# Variants of a minibinder against a FecR domain protein

A lone tryptophan lies in a target loop, just ahead of a helix bearing alanines and arginines. This site belongs to a FecR protein domain-containing protein from Alphaproteobacteria, and the binder is a 68-residue minibinder. All structures and binding outcomes here are predictions, with no experimental measurements behind them.

Target sequence: MRGWWIVVAALGGFPIPVQAQAQVSGCTLQRSGSPTRQVLRCQDGLQLEAEPGADYALVDRDRDGRPDEVNLRNRALLIEAEPSSRGVGFQVRTPVAIAAVRGTHWAVDVAEGKTAVFVLSGRVAVRRSNARTGVELGSGEGVDVDSGRAPLTVKRWPTARANALLGRFGRQIR

Starting binder: QKNEFGLTEEQMDLLFMTYRHAMNPEGGASKEKIKQYFQEMLKEEGIKLSEKDLNELYEEFKEKYKNQ

Folding the sequences together gives this model.
């Protein structure tokens, strides 16, 4: 005779987000409080950090129980993927961009129909959603993708710009 | 082609993008933290703004951000 009292009495807010977020598409979900964010730890060394209210969905395109894509529609993710022996990488899809990675630490920010990608370490291939080719980013580099068709421009980001984004996850670089 | 802060349009665009990155709908970085990002970025360019100019720059971007 257990159940109803424990669930209702123990949580003063909306308990569903905590319970519903414990297991998400083969990943273990935890909340972090420095700063507040959701941390998804997945198999194969994939970790995603999502700021509060980020609109994302994990996708398992080959149905192997391990997500290989995330659709990000708004706000930011910080992503770490180990340089694994897997042949298939991980990718992020936004309304305007596709970013594909193997063994990287990087951030993606979606706001007002634009996507910004910044790489802390490793390499990230970024293309427009409607393009077959794009650019490759290395450590300290970023790209801004709008809804247009112009070629993408890779830039080395000033440290302060990078830290303005990474600070949303409690991170900074030198 | 510099403005009243002694900054080019490219520098102003970069500072505004930095402002936007520091913000999120749930509150964002403090005014003082954002001004620190501006100081750090401009130092790499060899530029130092007064506290008054940093405050004016912040308020200009805050207004621009509100209108987007």
């Amino acid at each position: 005779m257990r159940g109803w009292w424990i669930v209702v009495a123990a949580l003063g807010g909306f308990p569903i987000p905590v319970q519903a977020q414990a297991q998400v598409s083969g990943c273990t979900l935890q909340r972090s409080g420095s700063p507040t964010r959701q941390v998804l730890r997945c198999q194969d060394g994939l970790q995603l950090e999502a700021e509060p209210g980020a609109d994302y969905a994990l996708v398992d395109r080959d149905r192997d129980g391990r997500p290989d894509e995330v659709n990000l529609r708004n706000r930011a993710l910080l992503i770490e993927a180990e340089p694994s022996s897997r042949g298939v990488g991980f990718q992020v899809r936004t309304p305007v961009a596709i970013a594909a990675v193997r063994g990287t630490h990087w951030a993606v920010d979606v706001a007002e129909g634009k996507t910004a990608v910044f790489v802390l370490s490793g390499r990230v291939a970024v293309r427009r959603s409607n393009a077959r080719t794009g650019v490759e980013l290395g450590s300290g580099e970023g790209v801004d993708v709008d809804s247009g068709r112009a070629p993408l421009t890779v830039k080395r980001w000033p440290t302060a710009r990078a830290n303005a984004l990474l600070g949303r996850f409690g991170r900074q670089i030198r | 082609q510099k403005n009243e802060f002694g900054l080019t349009e490219e520098q102003m665009d970069l500072l505004f993008m930095t402002y936007r990155h520091a913000m999120n709908p749930e509150g964002g970085a403090s005014k003082e933290k954002i001004k620190q990002y501006f100081q750090e970025m401009l130092k790499e360019e060899g530029i130092k703004l007064s506290e008054k100019d940093l405050n004016e720059l912040y308020e200009e971007f805050k207004e621009k951000y509100k209108n987007q």

In the starting model, the binder's first helix sets H21 against the target's W157, and its second helix lays Y37 on target N163 and A164. The loop between them reaches target R75.

## 1. M41H

Binder M41, on the second helix, rests against target P158, A160 and R161. Swap in M41H and the predicted result is a far weaker binder.

The mutant cannot be placed reliably on the target, so there are no new contacts to read. Histidine may be too polar to replace methionine against the proline. The starting design stays.

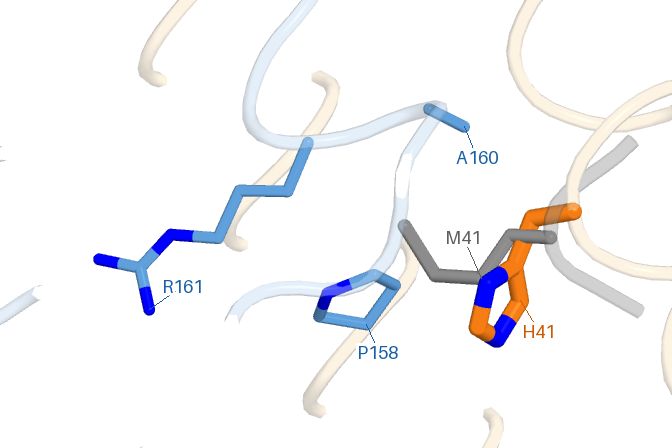
M41H near target P158, A160 and R161, with the old side chain gray, the new one orange and target residues blue. Dashes in these pictures mark polar contacts in a single prediction; the text goes by what most predictions agree on, which may be fewer bonds.

## 2. E44L

Binder E44, on the second helix, only grazes target P158 and T159. With E44L, modelled binding drops steeply.

No dependable bound arrangement emerges, and the glutamate's faint contacts do not explain so large a loss. The change is set aside.

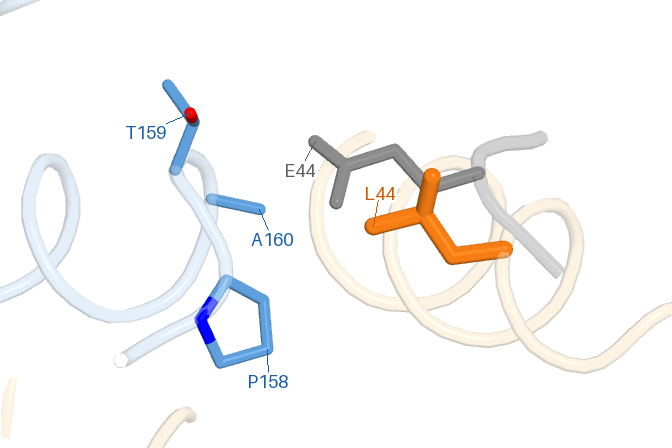
E44L beside target P158, T159 and A160.

## 3. L14D

Binder L14, on the first helix, leans on target P158. Adding L14D should make binding tighter.

D14 forms salt bridges with target K155 and R161. With two basic side chains in reach, a carboxylate probably suits this spot better than leucine does. This mutant becomes the best design so far.

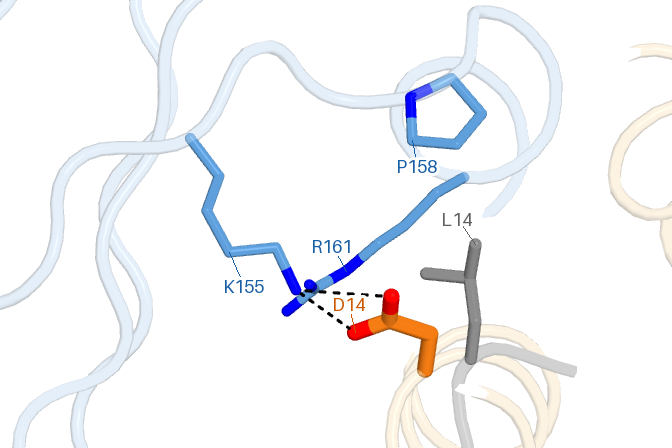
L14D with target K155, P158 and R161.

## 4. M17Y and Q68R

Binder M17, on the first helix, lies against target R161, while the terminal Q68 brushes target E112. Relative to the best design so far, M17Y with Q68R makes the predicted interaction neither stronger nor weaker.

Y17 keeps R161 and adds target D144, R68 pairs with E112, and binder N24 meets target R168. The bridge from binder D14 to R161 disappears. These shifts may cancel, or each may matter little. Neither change is kept.

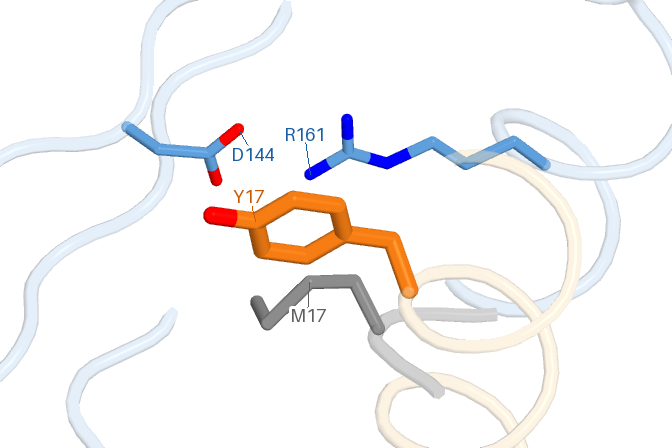
M17Y with target D144 and R161.

## 5. E40Q

Binder E40, on the second helix, has only glancing contact with target A160. The E40Q mutant, assessed against the target, shows essentially no change in computed affinity.

Q40 remains just as peripheral, which suggests that the charge here matters little. Binder D14 again loses its bridge to target R161. The design retains E40.

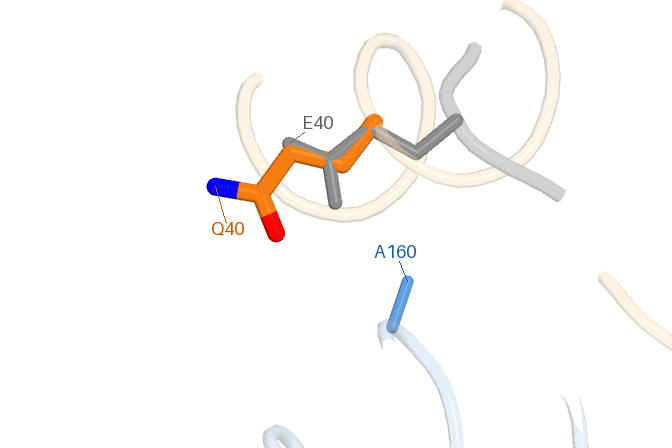
E40Q next to target A160.

## 6. E44L

Binder E44 still skims target P158 and T159, now in a design carrying D14. Swap in E44L and the mutant is expected to bind much like the best design so far.

L44 grazes P158, binder E40 settles on target A160, and D14 loses target R161. The same change was very costly in mutant 2, so D14 may help the interface tolerate it. E44 stays.

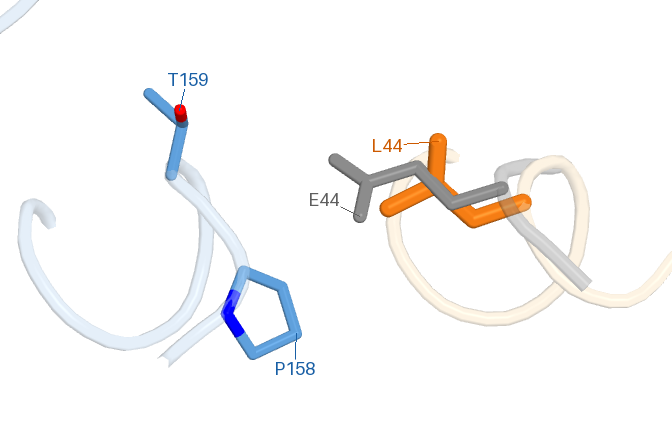
E44L alongside target P158 and T159.

## 7. H21Q and E26A

Binder H21 hydrogen-bonds to target D109 and R161, nestles among W157, R161, A164 and L165, and makes a backbone hydrogen bond with R168. In the binder's loop, E26 lightly touches target P52 and R75. With H21Q and E26A together, modelled binding holds steady.

Q21 reproduces the histidine's contacts, plausibly because glutamine has similar reach and hydrogen-bonding ability. A26 hardly reaches R75. Elsewhere, binder N24 gains target R168, binder E10 loses target K155, and binder D14 and M41 lose R161. Neither change carries forward.

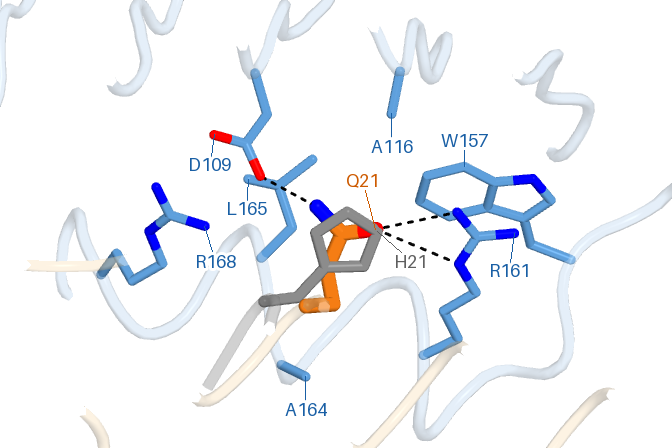
H21Q among target D109, A116, W157, R161, A164, L165 and R168.

## 8. N24R

Binder N24, in the loop, sits at the edge of contact with target E51 and R168. Adding N24R is predicted to tighten binding.

R24 forms a salt bridge with E51 and lies along R168. The longer side chain's new contacts apparently outweigh any repulsion from nearby target R75 and R168. R24 joins D14 in the best design so far.

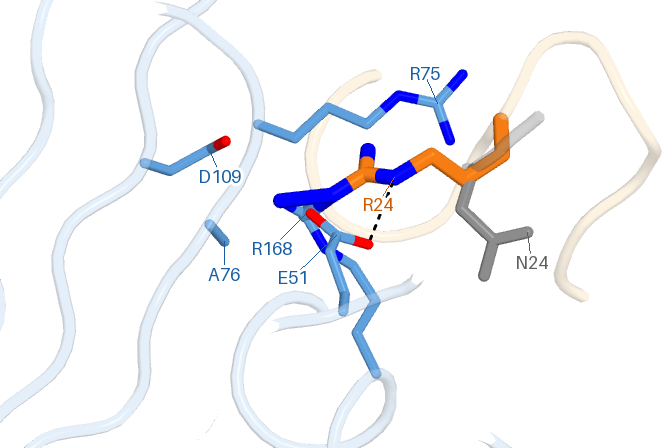
N24R with target E51, R75, A76, D109 and R168.

## 9. A22I

Binder A22, on the first helix, just reaches target A164. Relative to the best design so far, A22I makes the computed interaction much weaker.

I22 presses on A164, and binder D14 and E44 gain contacts along target P158 to A160. However, binder T18 loses target R161, and binder Y37 loses A160. The branched side chain may act as a wedge that shifts both helices. Alanine stays.

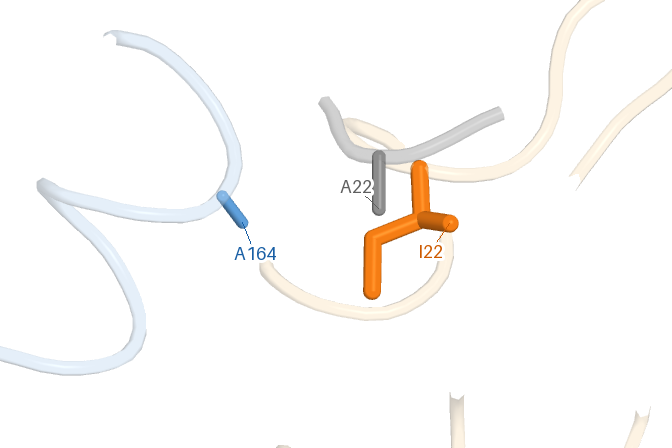
A22I facing target A164.

## 10. E26D and E44V

Binder E26 now forms a salt bridge with target R75, and binder E44 rests on target P158. The mutant combining E26D and E44V shows a loss in predicted affinity.

D26 gives up the bridge and merely brushes target P52, while V44 has no lasting target contact. Binder R20 gains a bridge to target E112 as binder D14 loses target R161. Both replacements may be too short, though their effects cannot be separated. Both are dropped.

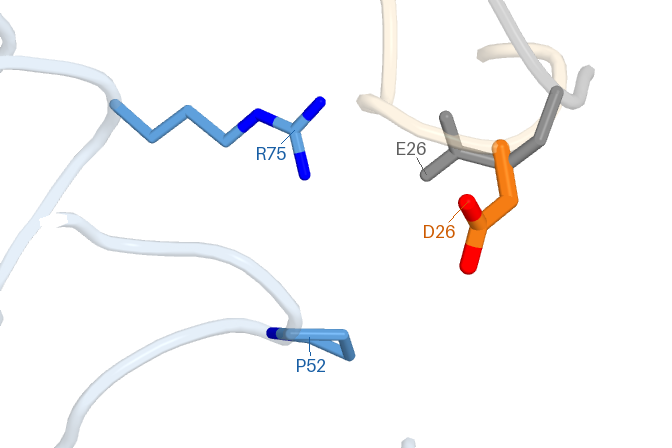
E26D near target P52 and R75.

## 11. M41Y

Binder M41 currently contacts target P158 and R161. Swap in M41Y and the model yields a stronger binder.

Y41 rests on P158 alone. Binder D14 trades its R161 bridge for contact with P158, binder R20 pairs with target E112, and binder E44 hydrogen-bonds to target T159, while binder Y37 loses target A160. Tyrosine may cover the proline better than methionine or the smaller, more polar histidine, although the surrounding shifts could also contribute. Y41 carries forward.

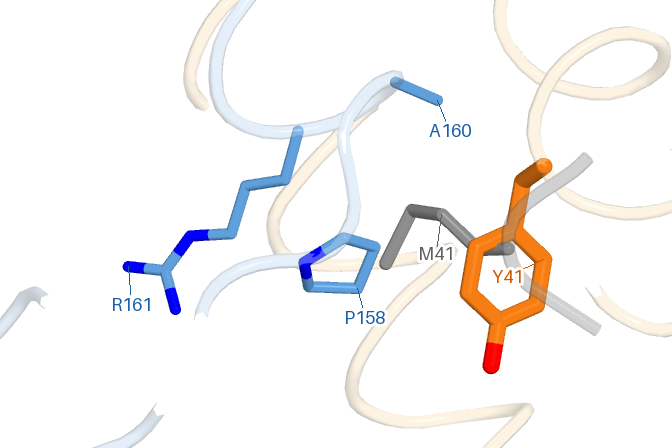
M41Y with target P158, A160 and R161.

## 12. H21F

Binder H21 remains tucked among target W157, R161, A164 and L165, with a hydrogen bond to R161. With H21F, modelled binding drops.

F21 keeps those neighbors and the backbone bond to target R168, and adds target A116. Binder R24 picks up target D109. The side-chain hydrogen bond, which glutamine preserved, is gone, and that is a likely cause of the loss. H21 stays.

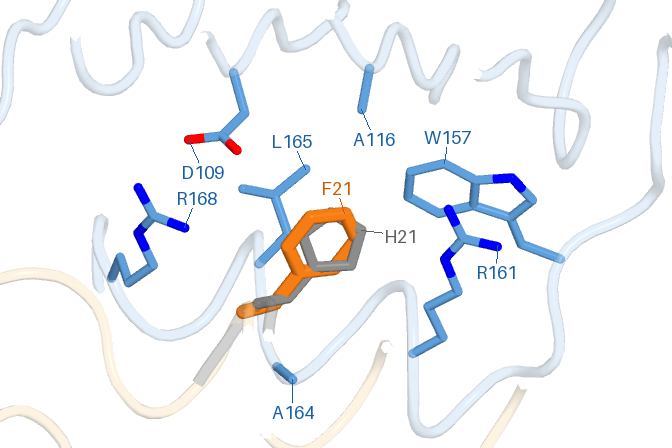
H21F among target D109, A116, W157, R161, A164, L165 and R168.

## 13. R20K and E40L

Binder R20, on the first helix, pairs with target E112 but sits near the positive target K114. Binder E40 skims target A160 and N163. Adding R20K and E40L should strengthen binding.

K20 keeps the bridge without the close approach to K114, and L40 lies against target T159 and A160. Binder R24 gains E112 and binder P25 meets target R75, while binder E44 loses some contact with T159. Reduced repulsion and better nonpolar packing are both plausible reasons, and neither is isolated. Both changes are kept.

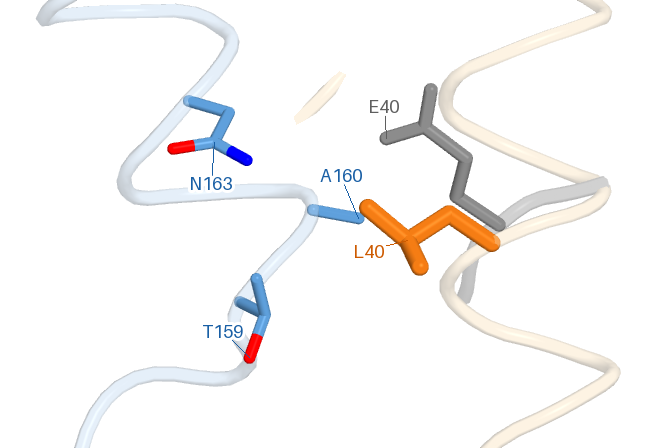
E40L beside target T159, A160 and N163.

## 14. L40H and Y41W

On the binder's second helix, L40 covers target T159 and A160, and Y41 covers target P158. Relative to the best design so far, L40H with Y41W makes the predicted interaction far weaker.

H40 retains only A160, while W41 spans P158 and A160. Binder D14 moves from P158 to target R161 and binder E44 gains contacts, but binder T18 loses A160 and binder R24 loses target E112. Histidine's polarity, tryptophan's bulk or both may be responsible. Neither is kept.

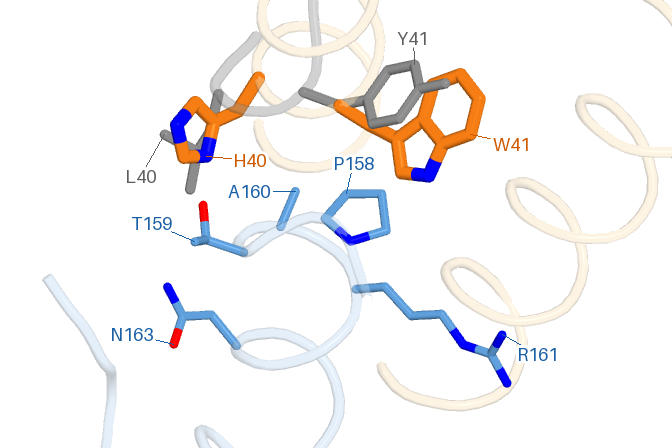
Y41W and L40H with target P158, T159, A160, R161 and N163.

## 15. H21W

Binder H21 hydrogen-bonds to target D109 and R161 in its niche beside W157, A164 and L165. The H21W mutant shows a large loss in computed affinity.

The model finds no reliable placement for it. Given the results with glutamine and phenylalanine, the niche seems to favor a modestly sized polar group, and an indole is probably too large. H21 stays.

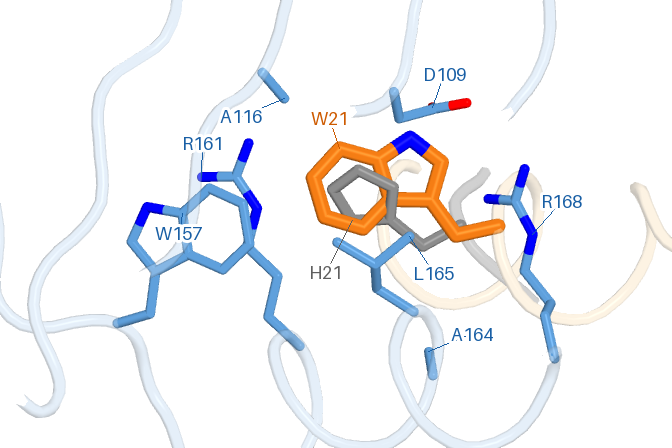
H21W among target D109, A116, W157, R161, A164, L165 and R168.

## The best design and what the target favors

Mutant 13 is the best overall. It carries L14D, R20K, N24R, E40L and M41Y, has a confidently modelled interface, and ranks far above the start in predicted binding.

Final binder: QKNEFGLTEEQMDDLFMTYKHAMRPEGGASKEKIKQYFQLYLKEEGIKLSEKDLNELYEEFKEKYKNQ

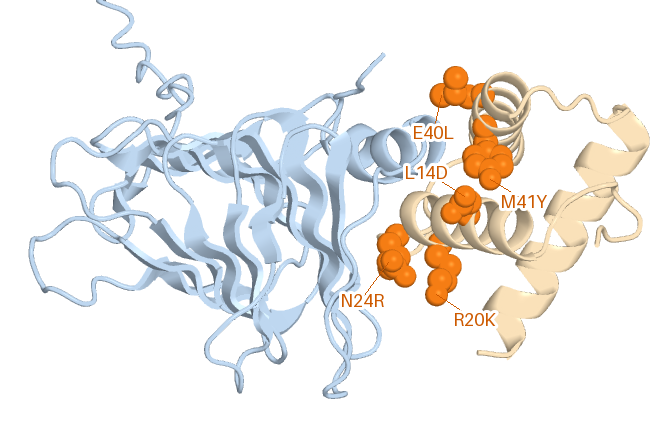
The final complex, with the target pale blue, the binder pale orange and side chains that differ from the start as orange spheres.

On the binder's first helix, the predictions favor a compact hydrogen-bonding residue at 21, facing target D109 and R161. Histidine serves, and glutamine appears tolerated. Around it they favor aspartate over leucine at 14 and a small side chain at 22, with M17 and T18 lying against target R161.

Positive side chains at binder 20 and 24 suit the target's acidic residues: both end up paired with E112, and R24 also reaches D109. On the second helix, the favored design puts Y41 on target P158, Y37 on target N163 and A164, and E44 within hydrogen-bonding reach of target T159. Binder L40 covers T159 and A160, though its benefit is seen only together with K20.

The predictions argue against phenylalanine or tryptophan at binder 21, isoleucine at 22 and histidine at 41. They also disfavor shortening 26 and 44 together, and pairing H40 with W41. Extra contact from a bulkier side chain is a poor guide here when it costs a hydrogen bond or displaces its neighbors.